Substitutions in a nanobody designed against a Legionellaceae anti-anti-sigma factor

The target is an anti-anti-sigma regulatory factor (an antagonist of an anti-sigma factor) from Legionellaceae, possibly one domain of it. The site comprises several strands, their adjoining loops and the C-terminal tail. The binder is a 122-residue nanobody, numbered sequentially rather than by an antibody scheme.

Target sequence: MSISVKYFDNNILIKISGAFNTVTSLHAQPIFNELTEHIDRNIIIDLSKATRIDTSGIGALVFLFKRLRMAGYALELIGLHGQPLRKLKSLGLNQTMLIHPIV

Starting binder sequence: QVQLQESGGGSVQAGGSLKLSCAASGRILGVLLMGWFRQAPGQDREFVATISYFGSTHYADSVKGRFTISRDNAKNTGYLQMNSLKPEDTAVYYCAALVLGGSRFRVAYTYWGQGTQVTVSS

Predicted structure:
């Protein structure tokens, strides 16, 4: 499985590994739907092992971001590098979703 | 407040090994990422390695196969094992960490250590 989850008191950390495409978006969708049914924490997505992101992956992140924002919570991305970082920057989404600059 | 303290720096001969440590102290709710950066005199600070909470690692090409990053989540401590050291590895090594905040408005904060000197002689 390309998705791991850790609950902290006020945050949920999610790791997504490999390509974030149509197939993996379908596998992530039940988890994102569950997390957005009862929003009570910020979500942090660790993309350090994400090798590629396409339009479907972007759409899943935007969906999650909008749901969290409407509930007063944040979506933040960490560990970005390579193609996923370049793709998010080229779409201007790095200003919409907080991207932590440590890497 | 969170503070990062590096240790384990020093002088070694080329081909030698050193192990750096980075201990986070203070009110630590969780360390999402730990990383190492280095800066030689007159050079820009460059990325060396990172490790995520789940243990996912990333390395600069110049250190792949020679350096290994690890962490102990229970101790909030990261480590950099540096093998097969070269004179070009000589630099001040800085630890950096992305640490969970206690505020509902700010998810995490980046902290930097003061640096530890690594010197590799020919």
């Amino acid at each position: 499985m390309s998705i791991s989850v850790k609950y902290f008191d006020n945050n949920i950390l999610i790791k997504i590994s490999g390509a974030f495409n149509t197939v993996t978006s379908l596998h992530a969708q039940p988890i994102f739907n569950e997390l957005t049914e009862h929003i009570d924490r910020n979500i942090i997505i660790d993309l350090s092992k994400a090798t590629r992101i396409d339009t479907s992956g972007i759409g899943a992140l935007v969906f999650l971001f909008k749901r969290l924002r409407m509930a007063g919570y944040a979506l933040e991305l960490i560990g970005l590098h390579g193609q996923p970082l370049r793709k998010l920057k080229s779409l201007g989404l790095n200003q919409t979703m907080l991207i932590h600059p440590i890497v | 407040q969170v503070q990062l303290q590096e240790s384990g720096g020093g002088s070694v001969q080329a081909g030698g090994s050193l192990k750096l440590s980075c201990a986070a102290s203070g009110r630590i709710l969780g360390v999402l990422l730990m990383g190492w950066f280095r800066q030689a005199p007159g050079q820009d600070r460059e990325f060396v390695a990172t490790i995520s909470y789940f243990g996912s690692t990333h390395y600069a090409d110049s250190v792949k196969g020679r350096f290994t990053i690890s962490r102990d989540n229970a101790k909030n401590t990261g480590y950099l094992q540096m093998n097969s050291l070269k004179p070009e590895d000589t630099a001040v090594y800085y630890c950096a960490a992305l640490v969970l905040g206690g505020s509902r408005f700010r998810v995490a904060y980046t902290y930097w250590g003061q640096g530890t000197q690594v010197t590799v002689s020919s």

All structures and outcomes here are computed, and none is measured in a laboratory. Each variant is built on the running best, initially the starting binder, and compared with it. Substitutions come in pairs, so neither partner alone can be assigned an outcome.

Following L32R and L98R, predicted affinity for the target decreases sharply. Binder Leu32 in CDR1 originally packs against target Leu13 and Ile44, and binder Leu98 in CDR3 against target Ile78 and His100. The variant has no reliable pose, plausibly because charged side chains are costly to bury against these largely nonpolar patches.

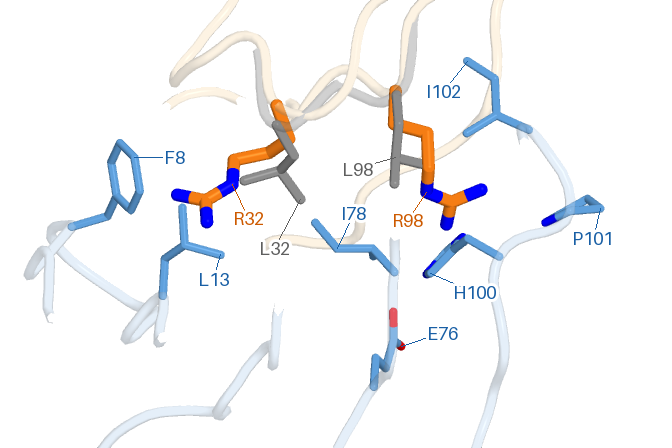
L32R and L98R, laid onto the earlier pose near target Leu13, Ile78 and His100, with old side chains gray, new ones orange and target residues blue. These views use one predicted model apiece and draw its polar contacts as dashes; the text follows the consensus of the predictions, so the two can differ.

The affinity of the L100F/A108S variant is estimated to be far lower than that of the running best. In CDR3, Leu100 rests on target Phe8 and Asn11, while Ala108 only grazes target Glu76 and His100. The new complex cannot be placed with confidence, so any poor fit of the aromatic ring or hydroxyl remains conjecture.

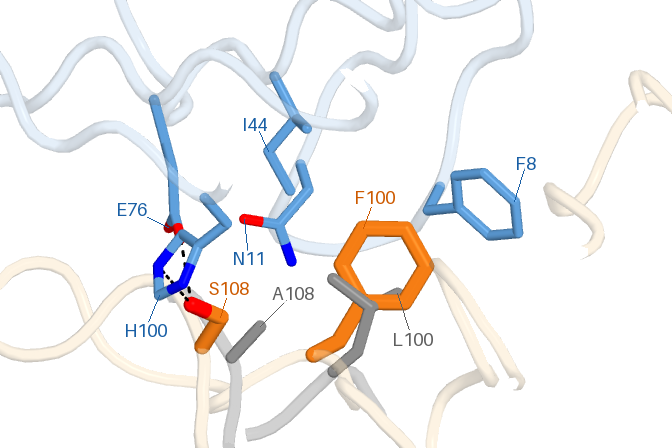
L100F and A108S with target Phe8, Asn11, Glu76 and His100.

The L32M/F54P variant performs much worse than the running best in the prediction, and its binding position is uncertain. Methionine keeps binder position 32 nonpolar, though more flexible. Proline removes a CDR2 ring that spans target Ser4, Lys6, Leu13 and Lys15, and may also distort the loop.

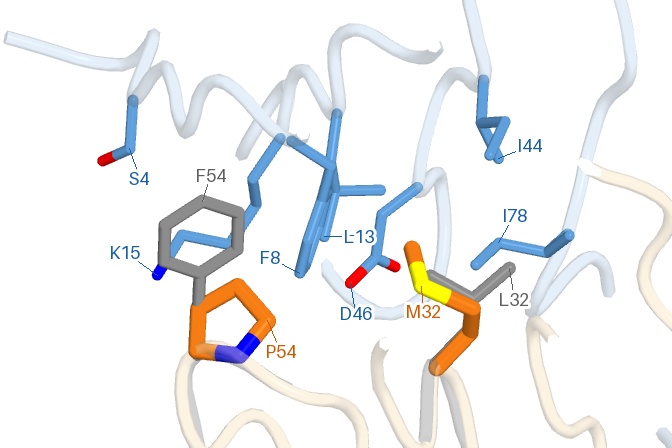
L32M and F54P, laid onto the earlier pose near target Ser4, Leu13, Lys15 and Ile44.

The sequence containing H58E and V107S is predicted to bind far more loosely. Binder His58 in CDR2 lies against target His81, and binder Val107 in CDR3 against target Asn42, Ile44 and Glu76. No dependable pose emerges. The small, polar serine probably covers Ile44 less well, but the glutamate may contribute too.

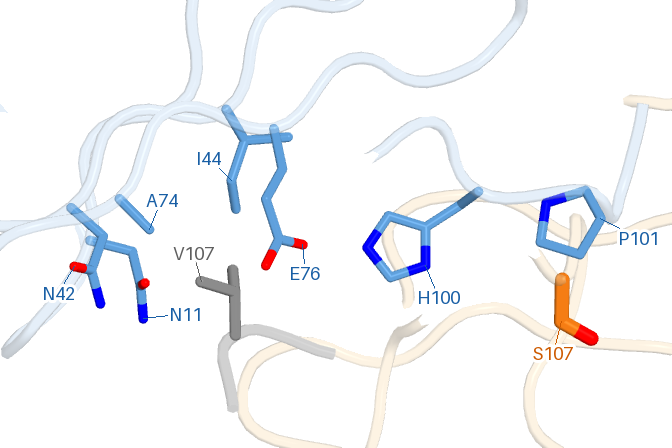
V107S, laid onto the earlier pose near target Asn42, Ile44 and Glu76.

With S56D and H58N in CDR2, predicted affinity increases, and this variant becomes the running best. Binder Asp56 keeps the serine's packing on target Lys49 and adds a salt bridge to target Lys15. Binder Asn58 trades the His81 contact for a hydrogen bond to the backbone of target Ser48 and packing on Ile102. These gains, with a new backbone hydrogen bond from binder Val107 to target Glu76, appear to outweigh the loss of binder Ser52's bond to target Asp46 and binder Leu33's packing on target Ile78.

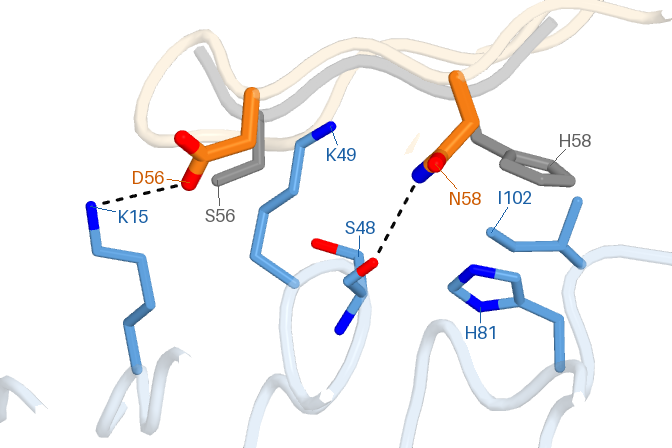
S56D and H58N with target Lys15, Ser48, Lys49, His81 and Ile102.

The L29R/L33I variant's affinity is estimated to be lower than that of the running best. Both CDR1 leucines make only marginal contact, whereas the new Arg29 reaches target Asp9 and the new Ile33 packs on target Ile78. However, binder Leu32, Phe54 and Leu100 lose contact with target Leu13, Ser4 and Asn11, respectively, suggesting that the local gains disturb the wider fit.

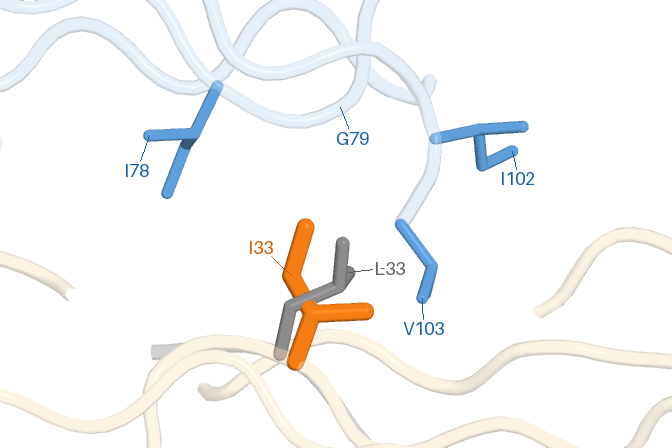
L33I with target Ile78, Gly79 and Ile102.

The S52N/A108L variant is predicted to perform better than the running best and replaces it. Both original residues scarcely reach the target. In CDR2, Asn52 now hydrogen-bonds to target Asp46 and Ser48, and in CDR3, Leu108 packs on target Ile44, Glu76 and His100. Binder Asn58 also gains a hydrogen bond to target Lys49, while binder Val107 leaves target Asn42 and Ile44. The longer side chains seem to close gaps with suitable chemistry, an amide at a polar patch and a hydrocarbon beside Ile44.

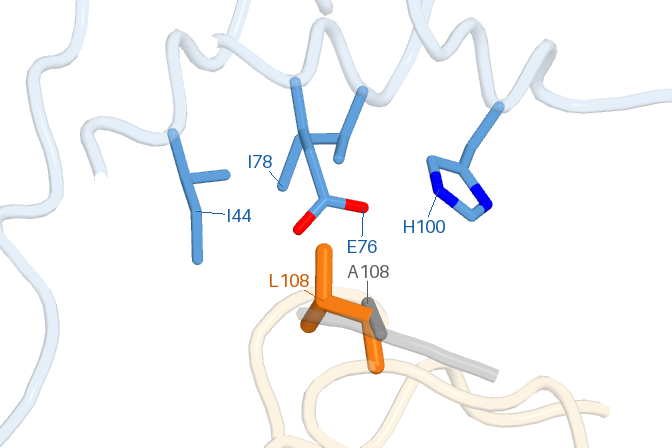
A108L with target Ile44, Glu76, Ile78 and His100.

The sequence containing D56A and L100P is expected to bind much more loosely, and its pose is unresolved. Alanine cannot form binder Asp56's salt bridge with target Lys15. Proline constrains CDR3 where Leu100 meets target Phe8 and Asn11, so either change could be responsible.

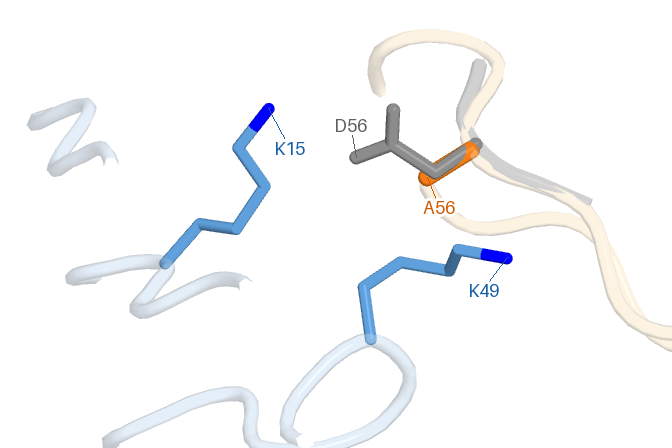
D56A, laid onto the earlier pose near target Lys15 and Lys49.

After Y53E and L100V, modelled affinity decreases steeply, with no trustworthy pose. Binder Tyr53 in CDR2 covers target Lys6, Phe8 and Leu13. Glutamate could pair with the lysine but lacks the ring's broad surface, and the shorter valine at binder position 100 may reach target Phe8 less well.

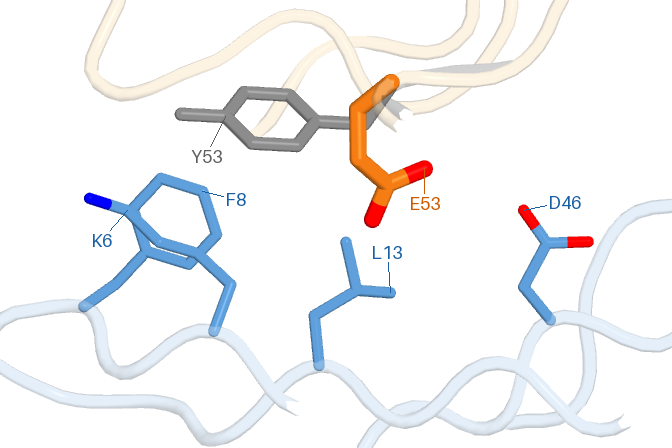
Y53E, laid onto the earlier pose near target Lys6, Phe8 and Leu13.

The F54E/L98K variant's estimated affinity is far below that of the running best, and its placement is unreliable. Charges replace the binder's packing groups on target Leu13 and Ile78. Although target Lys6 and Lys15 flank binder position 54, their long aliphatic stems may be better served by a ring than by an acid.

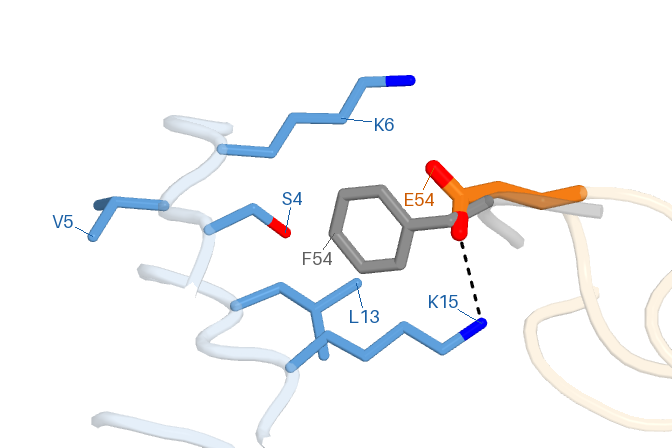
F54E with target Ser4, Lys6, Leu13 and Lys15.

The F54N/L108I variant performs far worse than the running best in the model, which finds no convincing pose. Asparagine again removes the binder's ring from target Leu13. Isoleucine remains nonpolar, but branches nearer the backbone and may not reproduce the leucine's fit against target Ile44, Glu76 and His100.

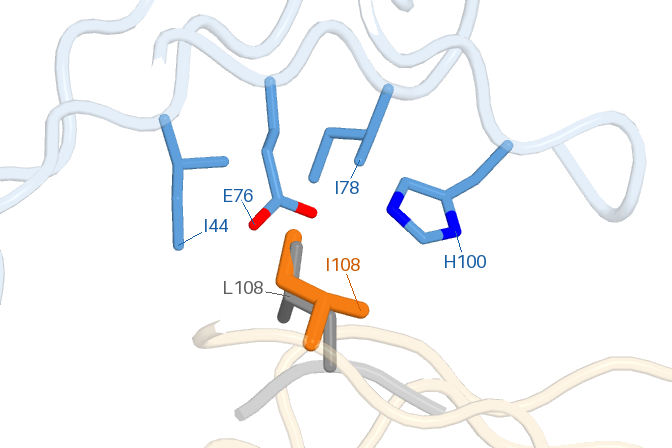
L108I with target Ile44, Glu76, Ile78 and His100.

The sequence containing S103T and T110Y is predicted to bind more tightly and becomes the running best. Neither original CDR3 residue contacts the target consistently. Binder Thr103 just brushes target Asn10, while binder Tyr110 hydrogen-bonds to the backbone of target Pro101 and packs on target Val103. Binder Leu108 gains a backbone hydrogen bond to target Glu76, although binder Leu32 leaves target Leu13. The contacts suggest that the tyrosine matters more, its ring and hydroxyl both suiting the target's tail.

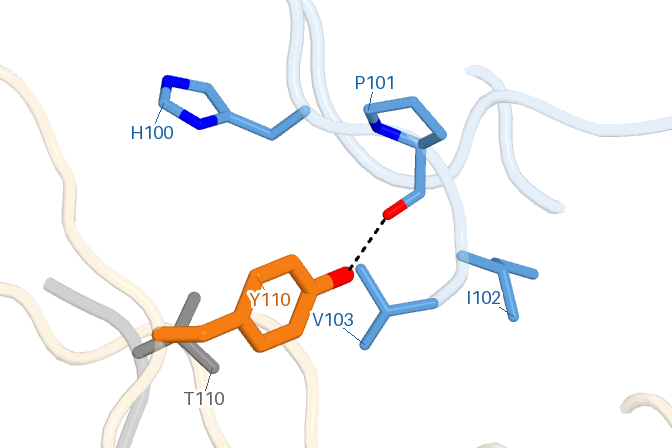
T110Y with target His100, Pro101, Ile102 and Val103.

Following G30D and L32I in CDR1, predicted affinity decreases. Binder Asp30 packs on target Phe8, which the glycine hardly reaches, but binder Ile32 keeps Ile44 and Ile78 while giving up the leucine's contact with Phe8. Binder Tyr110 and framework Trp112 also lose target Val103, so the cost may extend across the interface.

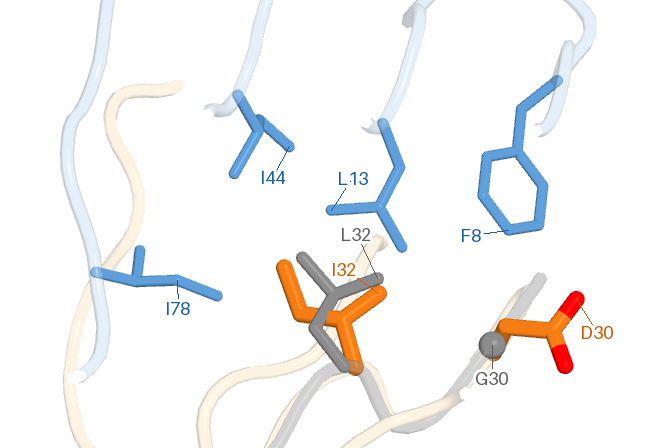
G30D and L32I with target Phe8, Leu13, Ile44 and Ile78.

The T103N/L108Q variant is estimated to have lower affinity than the running best. Neither new residue holds a stable contact, so binder position 108 loses its packing on target Ile44, Glu76 and His100 and its backbone hydrogen bond. Binder Phe105 gains contacts with target Asn10 and Asn11, suggesting a CDR3 rearrangement that does not compensate.

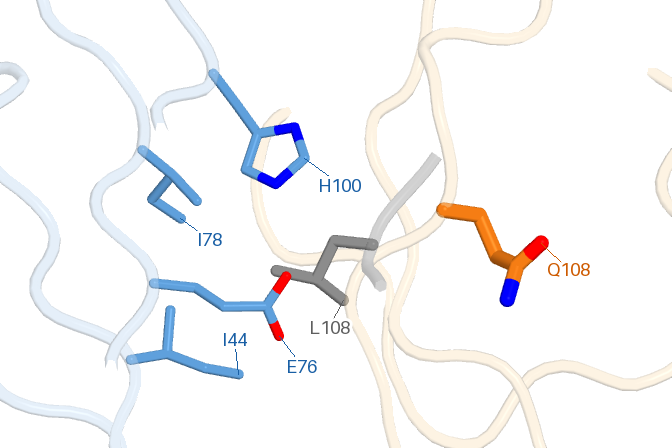
L108Q with target Ile44, Glu76, Ile78 and His100.

The Y53D/L108R variant is computed to perform worse than the running best. Binder Asp53 forms a salt bridge and a backbone hydrogen bond with target Lys6 and retains Leu13, but loses Phe8. Binder Arg108 only skims target His100, without pairing with nearby Glu76. The added polar bonds apparently do not repay the lost packing.

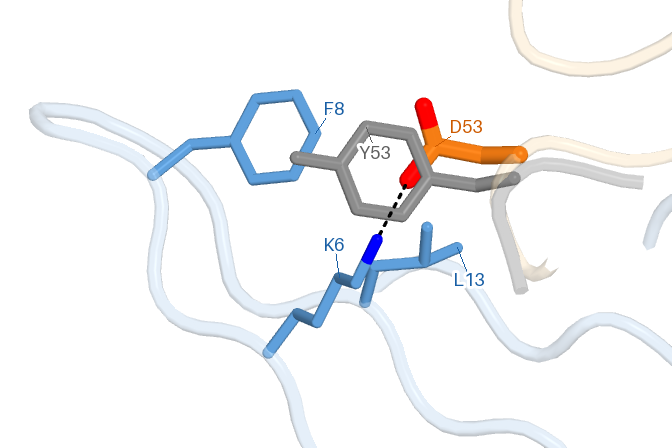
Y53D with target Lys6, Phe8 and Leu13.

The sequence containing L33Y and L100T is predicted to bind far more loosely. Binder Tyr33 replaces a marginal contact with hydrogen bonds to target Asp46 and Ser48 and packing on Ile78. Binder Thr100 keeps target Phe8 and hydrogen-bonds to Asn11. Meanwhile, binder Phe47 and Thr50 lose target Ile102, and binder Asn52 loses its packing on Asp46, so the bulky tyrosine may be displacing established contacts.

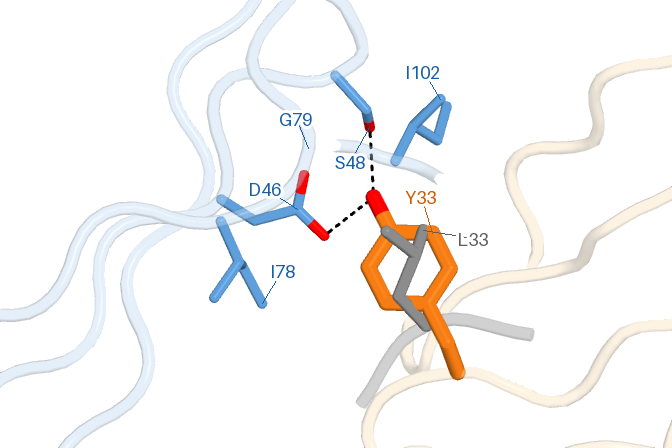
L33Y with target Asp46, Ser48, Ile78 and Ile102.

With D56S and N58E, expected affinity decreases markedly. Binder Ser56 holds target Lys15 by a hydrogen bond in place of the salt bridge. Binder Glu58 forms a salt bridge with target Lys49 but loses the asparagine's bond to the Ser48 backbone. The position of the acid seems to matter, though these contacts hardly explain so large a drop.

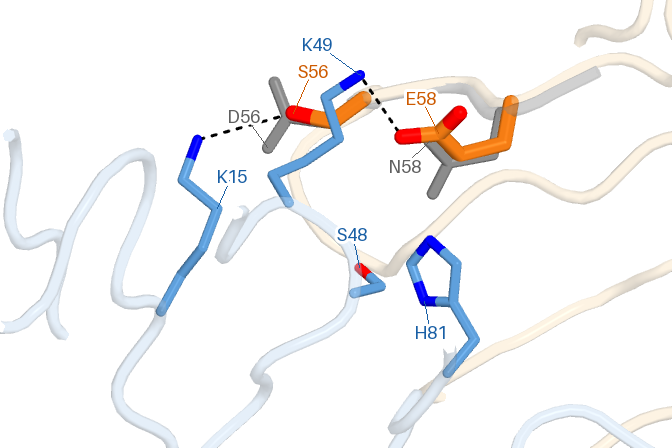
D56S and N58E with target Lys15, Ser48, Lys49 and His81.

The L33D/Y53N variant's affinity is estimated to be far lower than that of the running best, and no pose is well supported. Aspartate puts a charge at a binder position bordering target Ile78, while asparagine removes the ring covering target Phe8 and Leu13. Both plausibly suit these nonpolar surfaces poorly.

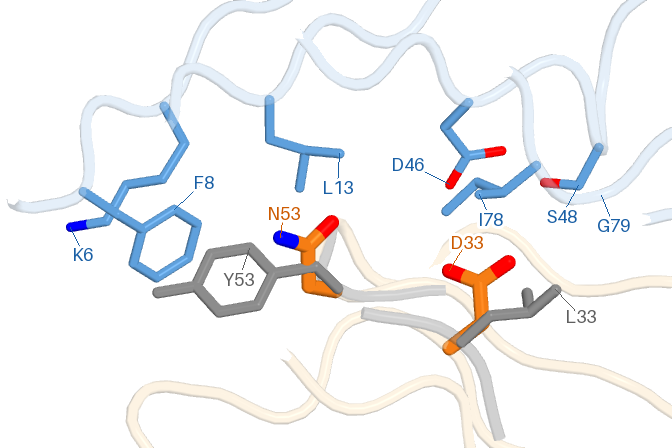
L33D and Y53N, laid onto the earlier pose near target Phe8, Leu13 and Ile78.

The L32W/D56W variant is predicted to perform much worse than the running best, with its position left in doubt. Tryptophan may be too large for the space binder Leu32 occupies among target Phe8, Ile44 and Ile78. At binder position 56, it removes the charge that pairs with target Lys15.

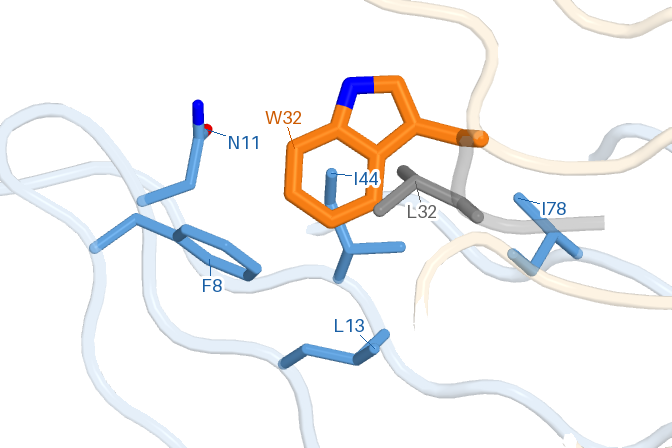
L32W with target Phe8, Leu13, Ile44 and Ile78.

The best design overall carries S52N, S56D, H58N, S103T, A108L and T110Y. It is predicted to bind far better than the starting binder, with a confidently modelled interface.

Final binder sequence: QVQLQESGGGSVQAGGSLKLSCAASGRILGVLLMGWFRQAPGQDREFVATINYFGDTNYADSVKGRFTISRDNAKNTGYLQMNSLKPEDTAVYYCAALVLGGTRFRVLYYYWGQGTQVTVSS

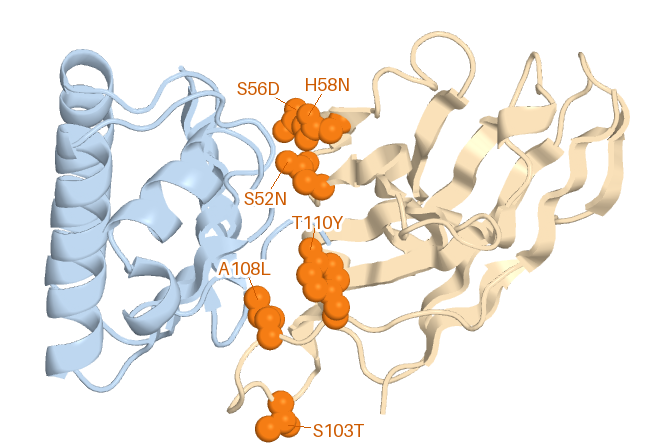
The final complex, with the target pale blue, the binder pale orange and side chains that differ from the start as orange spheres.

The predictions favor close nonpolar packing across the target's strands. Binder Tyr53 and Phe54 supply rings over target Leu13 and the neighboring lysines, and leucines at binder positions 32, 98, 100 and 108 together cover target Phe8, Ile44, Ile78 and His100. The target's tail suits aromatic partners, with binder Tyr110 bonding to Pro101 and joining framework Phe37, Phe47 and Trp112 around target Ile102 and Val103.

At the polar edge, the predictions favor aspartate at binder position 56 for target Lys15, and asparagines at 52 and 58 for target Asp46, Ser48 and Lys49. Binder Arg104 also pairs with target Glu76. Within the limits of paired substitutions, they argue against removing the CDR2 rings, placing charged or polar groups at the leucine positions, or assuming that another nonpolar shape will fit as well. A new salt bridge or hydrogen bond is not enough when established contacts are lost to make it.